User: How can a binder grip a surface where small nonpolar patches lie among amides and arginines, polar groups that are costly to strip of water? The target is an SRPBCC family protein, and the binder is a 73-residue minibinder.

Target: MDEDYGVTGAHTEVELLVDLTVDELWAAITDLSRLGEWSPECPYAAWLDGWTAPQVGARYEARNRFPNGLVTHVLCVVTAADPPYAFGWDVYGGDPETHEPFATWRYNLRPAVRPDQTVVRQSFTHGPGDSGARAAVRADPANATAILQGRLDQLRRNMKTTIGAMVCDVGRVRTEPA

Starting binder: SHEERVKKFIELLEELKNSDNPDLQLAFALVHGMADEAAGAKGSAKNYEPFAKLTDEELDEFIEGMQQAIAEA

Predicted structure:
Amino acid sequence: MDEDYGVTGAHTEVELLVDLTVDELWAAITDLSRLGEWSPECPYAAWLDGWTAPQVGARYEARNRFPNGLVTHVLCVVTAADPPYAFGWDVYGGDPETHEPFATWRYNLRPAVRPDQTVVRQSFTHGPGDSGARAAVRADPANATAILQGRLDQLRRNMKTTIGAMVCDVGRVRTEPA
Amino acid sequence: SHEERVKKFIELLEELKNSDNPDLQLAFALVHGMADEAAGAKGSAKNYEPFAKLTDEELDEFIEGMQQAIAEA
């Protein structure tokens, strides 16, 4: 039996057309102080070690609320930062020098045909590190496919909810009188 | 007591397992996997006997998380 059960490399993504410019959306996705207002899974994130902006190698911490209600603390390391087009990071359950990442996330933004719109793609790939999903499939291998697909489905819903909340909030501020 | 914690943990775990809500079914799978590892059961927990080996602190964390997941569903 494959002890990994297809967890490493498991991938999902969303692609949405949104009514923000690339610069507006970039500012929202990289404003860690506001992520908790939008994300159902990530109530808190903050830059670490003197970092204040997305650069490759920058570190930030986050708290993740899993579907089972548990809140975990993770370390994130920025792997891509090409403003305003690409922002990516790896997620670690511990010190990156001694742990493998369990998740790799990426945003890719491009202008749509209309100049006030953006096509945003957000992707998730499960890394080789330990995670709740890996523990779940190890404990119940007969249902590994269903468990993994259920987690990927919820991640897609969370991505859509987060992006939708950003767009709604930023769009409201844009239309308010000065 | 520890015994009361184990009973509460099992009651909540069964509630998640038997739910028709796919998000609570996922919550069951995640708690079951994490608790199985914490108890050292190595995927061998055919029933809930190994979960008596969890500490009171571990049980309290799982109980709180499951209660919150149920409340949010």

Model: It has to cover the nonpolar patches while leaving the polar groups a partner or access to water. The starting design, our current lead, meets the site with helices 2 and 4. All structures and outcomes here are computed, so experiments might disagree.

User: The first candidate combines L30F and S44P. Binder L30, in helix 2, touches target P67, N68 and G132, while loop residue S44 has no steady contact. Estimate whether the pair improves, impairs or maintains binding.

Model: It likely improves predicted binding, and becomes the current lead. F30 keeps those neighbors and adds target F66, A133, A136 and R151, while P44 meets target P141. The ring probably fills more space and proline may stiffen the loop, but their contributions are not separated.

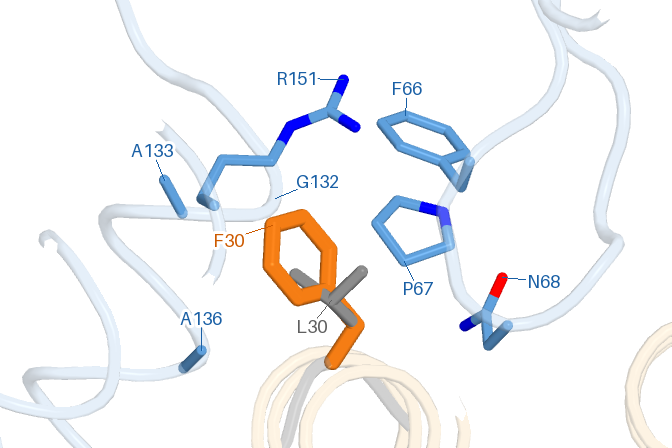
L30F is shown with the old side chain gray, the new one orange and target residues, including F66, A133 and R151, blue. The close-ups each come from a single predicted structure, whose polar contacts are dashed; the text follows the consensus of the predictions, so the two can differ.

User: Tell me whether F30L with G65Y leaves binding better or worse. F30 holds the patch just described, and G65, in helix 4, grazes target N68, G69 and L70.

Model: Far worse, by prediction. L30 retains only target P67, and Y65 meets target F66. Losing the ring is a plausible cause, though tyrosine may also crowd the interface.

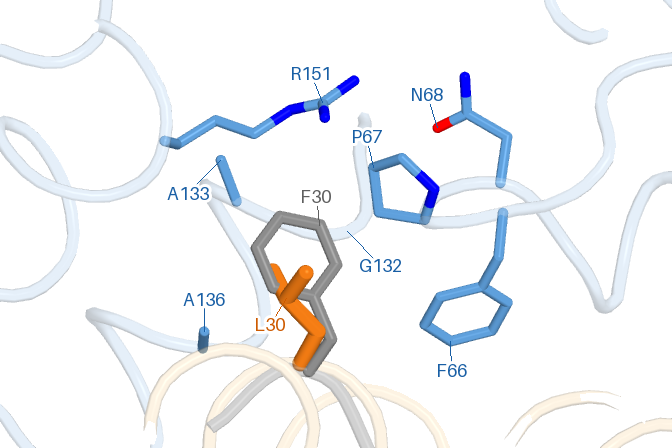
F30L is shown among target residues including F66, P67 and N68.

User: Binder E37 touches target A135 and forms a salt bridge with R138, while binder F62 rests on target L70. Briefly: E37H plus F62I, and binding?

Model: Essentially no predicted effect, so the current lead stays. Neither new residue holds a steady contact. The old contacts may be dispensable, or offset by new ones from binder M34 and D36.

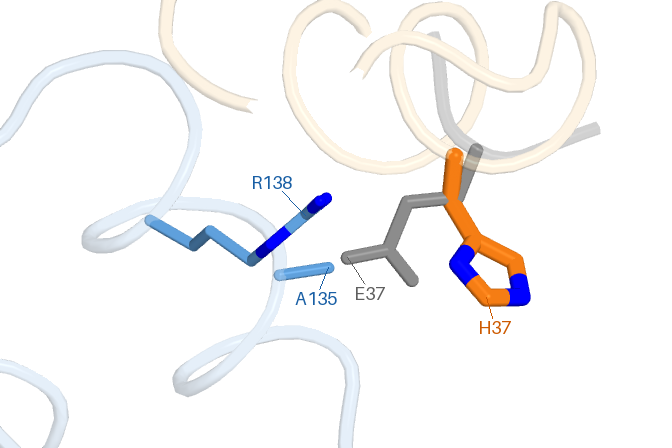
E37H is shown beside target A135 and R138.

User: The next candidate has D23L, F30N and E37A. Binder D23 and E37 pair with target R157 and R138, on either side of the F30 patch. What is your estimate?

Model: Predicted binding is greatly impaired, and no reliable bound structure emerges. Removing the ring and both salt bridges together probably leaves helix 2 too little to hold.

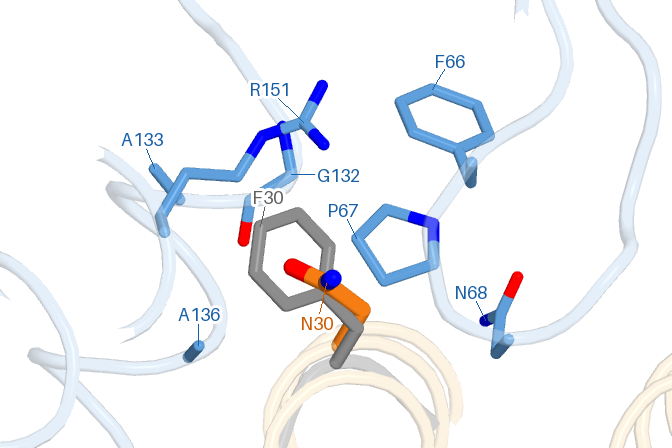
F30N is laid onto the earlier pose, near target F66, P67 and R151.

User: Binder G33 lightly brushes target A135, A136 and A139, and F62 touches target L70. Is binding better or worse with G33I and F62Y?

Model: Far worse in the prediction, with no dependable placement. A branched side chain at 33 may prevent the helices from approaching closely, although F62Y could contribute.

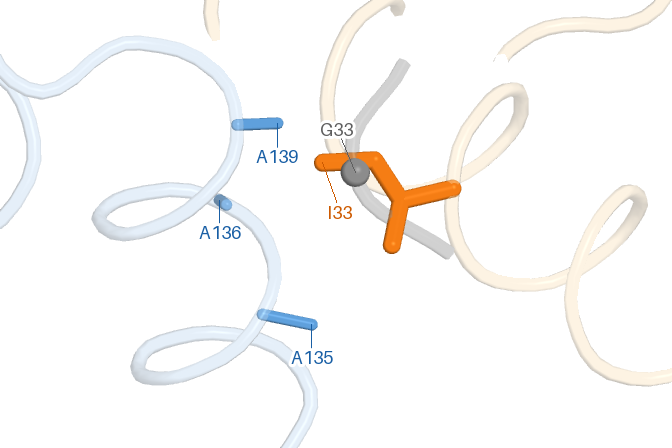
G33I is shown with target A135, A136 and A139.

User: Binder H32 lies by target A139, while E49, in helix 3, has no steady partner. Briefly: H32L with E49D?

Model: They sharply impair predicted binding, leaving the bound arrangement uncertain. H32L is the likelier cause given its location, but the contacts do not explain so large a loss.

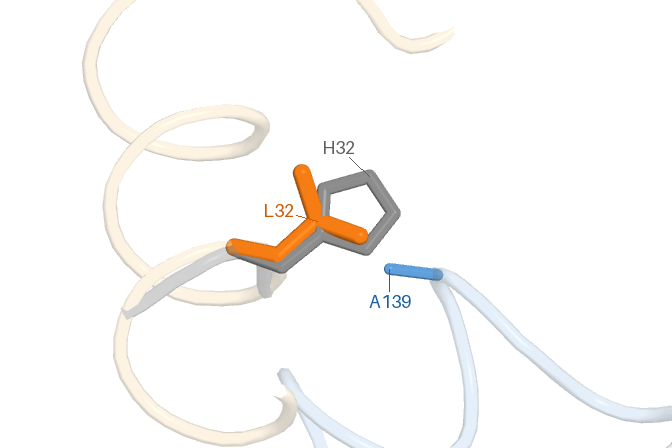
H32L is overlaid on the earlier pose beside target A139.

User: Estimate the effect of L26A, V31I and F62L. Binder L26 nestles among target P67, I147, G150, R151 and Q154; V31 touches target N68, and F62 target L70.

Model: A large impairment is expected, and no convincing complex forms. Alanine probably cannot fill the space that leucine occupies, though the other replacements may share the blame.

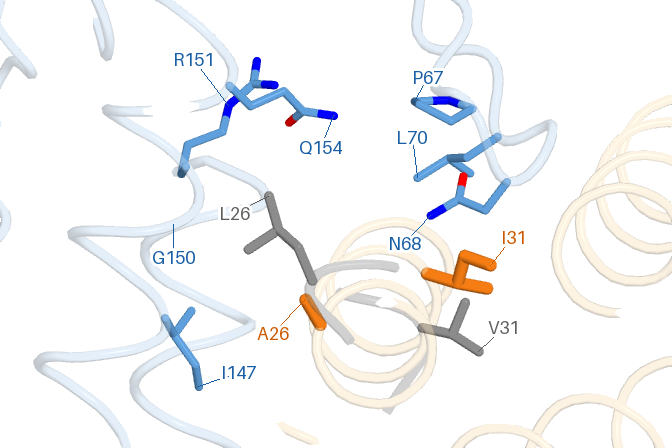
L26A and V31I are shown with target residues including P67, N68 and I147.

User: Binder A29 sits against target I147, and F62 against target L70. Do A29L and F62Y leave binding better or worse?

Model: Worse, as modelled. L29 still reaches target I147, but binder L26 loses it, F30 loses target F66 and A136, and Y62 has no steady contact. Extra bulk at 29 may displace its neighbors.

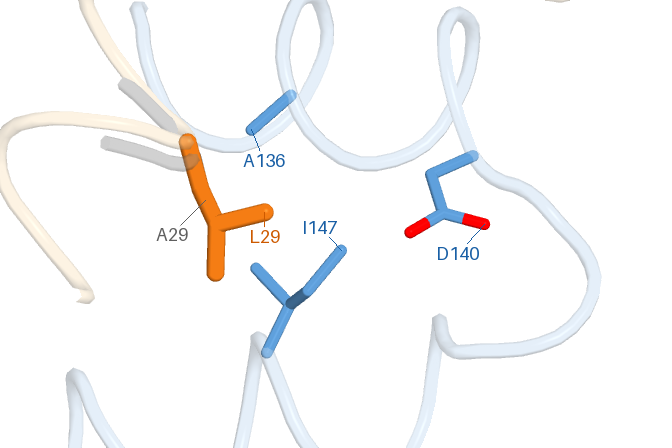
A29L is shown near target A136, D140 and I147.

User: Binder A27 skims target P67 and N68, loop residue G43 skims target R138, and F62 covers target L70. Briefly: A27N, G43D and F62G?

Model: They severely impair predicted binding. N27 lies against target P67 and N68, but D43 and G62 hold nothing steadily, and binder L26 and F30 lose some packing. Glycine may also destabilize helix 4.

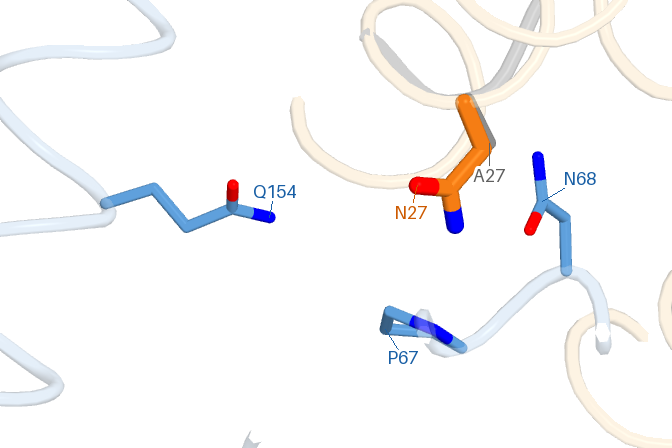
A27N is shown with target P67, N68 and Q154.

User: Estimate what A27S, V31S and A69V do. Binder V31 touches target N68, while A27 and helix 4's A69 only graze target P67 and N68.

Model: They likely improve modelled binding, and this candidate becomes the current lead. S31 hydrogen-bonds to target N68, while S27 and V69 settle against it. Giving that amide a polar partner while enclosing it may explain the gain.

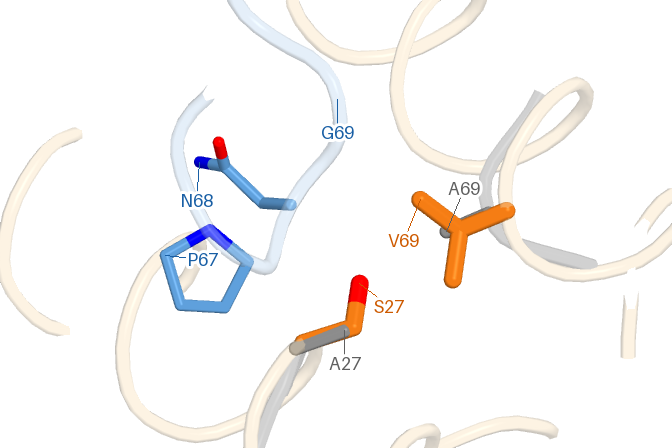
A69V and A27S are shown around target P67, N68 and G69.

User: Binder S27 now touches target N68, D36 has no steady contact, and E37 still engages target A135 and R138. Is binding better or worse with S27A, D36H and E37T?

Model: Better, by prediction, so all three enter the current lead. A27 keeps target N68, H36 and H32 both meet target A139, and T37 just brushes target A135. The added packing may outweigh the lost salt bridge.

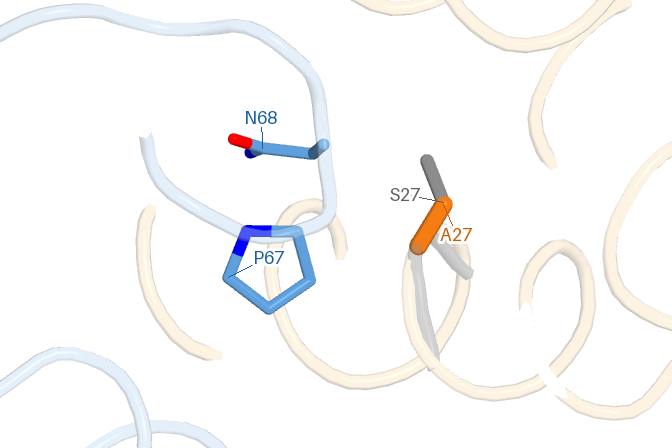
S27A is shown beside target P67 and N68.

User: In the binder's loop, G43 grazes target R138 and P44 rests on target P141. Briefly: G43W with P44V?

Model: They impair predicted binding. W43 finds no steady partner, V44 only skims target A139, and binder A45 loses its packing and backbone hydrogen bond to that alanine. The loop's shape probably depends on glycine, proline or both.

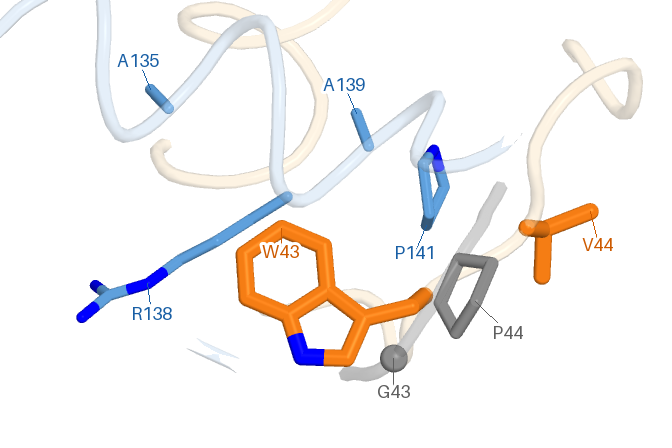
P44V and G43W are shown with target A135, R138, A139 and P141.

User: Estimate the effect of I10K, P44S and N47D. Binder P44 touches target P141, while I10 in helix 1 and loop residue N47 have no steady target contact.

Model: Binding is expected to suffer. None of the new residues engages the target steadily, and binder A45 again loses target A139. That fits proline organizing the loop, though I10K could also disturb the fold.

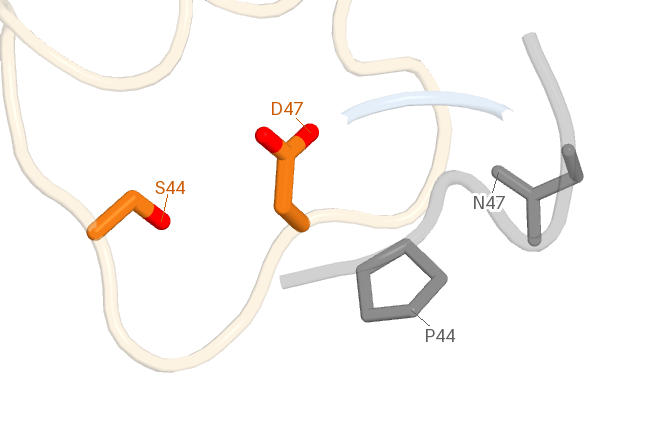
P44S and N47D are shown with the old binder laid onto the new pose.

User: Binder A27 touches target N68, S31 hydrogen-bonds to it, and M34 lies against target F66 and G132. Are A27S, S31V and M34I better or worse for binding?

Model: Neither; predicted binding looks about equal, and the current lead stays. S27 hydrogen-bonds to the backbone of target P67, V31 touches target N68, and I34 meets target N68 and G132. One hydrogen bond may compensate for the other.

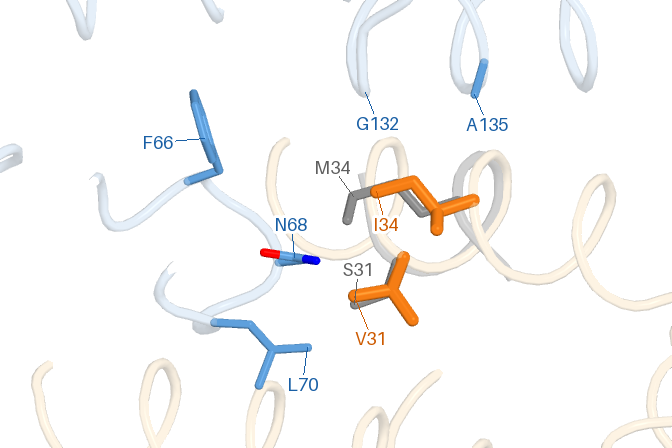
M34I and S31V are shown with target residues including F66, N68 and G132.

User: Binder L26 and F30 both sit against the patch around target P67 and R151, and F62 against target L70. Briefly: L26D, F30Y and F62G?

Model: They heavily impair computed binding. Y30 keeps the ring's contacts and adds a hydrogen bond to target R151, but D26 and G62 hardly reach the target. Lost nonpolar packing and the cost of desolvating aspartate are plausible causes.

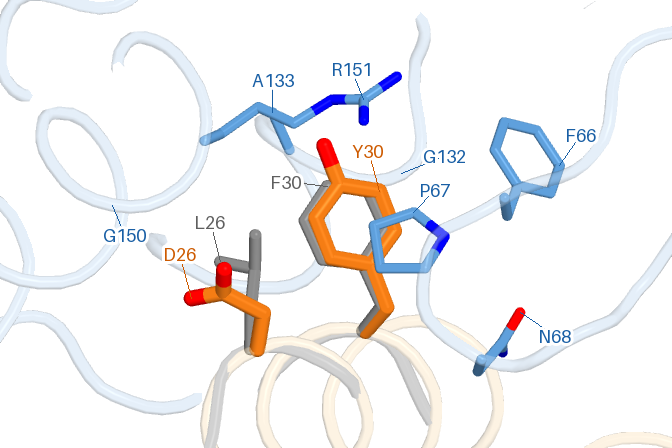
F30Y and L26D are shown near target residues including P67, G150 and R151.

User: Estimate the effect of D23W, A27L and S31T. Binder D23 hydrogen-bonds to target Q154 and pairs with R157, while A27 and S31 engage target N68.

Model: They likely impair predicted binding. W23 lies against target Q154 and R157 without those polar bonds. L27 touches target N68, but T31 scarcely does, and binder M66 loses its backbone hydrogen bond there. Bulk seems a poor substitute for polar pairing here.

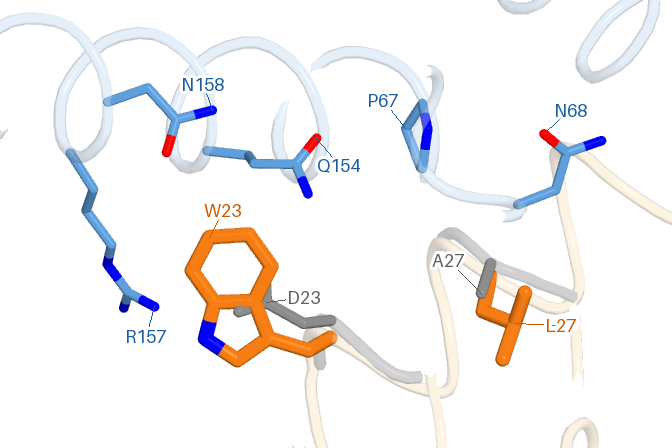
D23W and A27L are shown with target residues including N68, Q154 and R157.

User: Which design comes out best overall?

Model: The current lead, carrying L30F, V31S, D36H, E37T, S44P and A69V, is predicted to bind far better than the start.

Its sequence: SHEERVKKFIELLEELKNSDNPDLQLAFAFSHGMAHTAAGAKGPAKNYEPFAKLTDEELDEFIEGMQQVIAEA

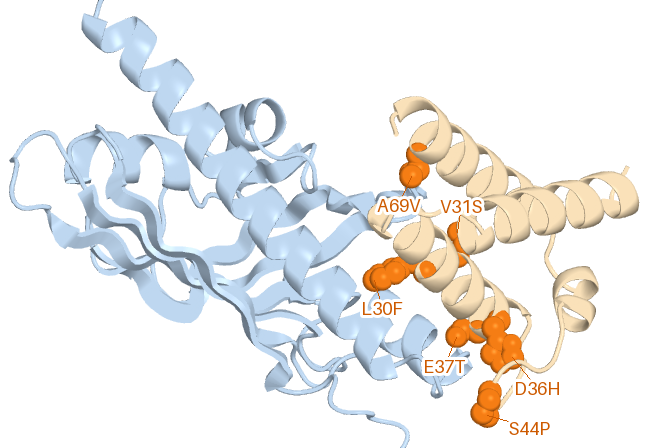
The final complex shows the target in pale blue and the binder in pale orange, with side chains that differ from the start as orange spheres.

User: What does this target want from a binder?

Model: The predictions favor a nonpolar center on helix 2, with leucine at 26 and phenylalanine at 30 against the patch around target P67 and R151. Nearby polar groups get partners: binder D23 for target Q154 and R157, and binder S31 and the M66 backbone for target N68, which binder A27 and V69 flank. Histidines at 32 and 36 cover target A139, and proline at 44 appears to position the loop beside it.

Because replacements come in groups, each preference is an inference. The salt bridge from 37 looks dispensable, and in some combinations 31 tolerates valine and 62 isoleucine. The predictions disfavor candidates that shrink or charge 26, remove the ring at 30, enlarge 29 or 33, put glycine at 62, or give up D23, H32 or P44.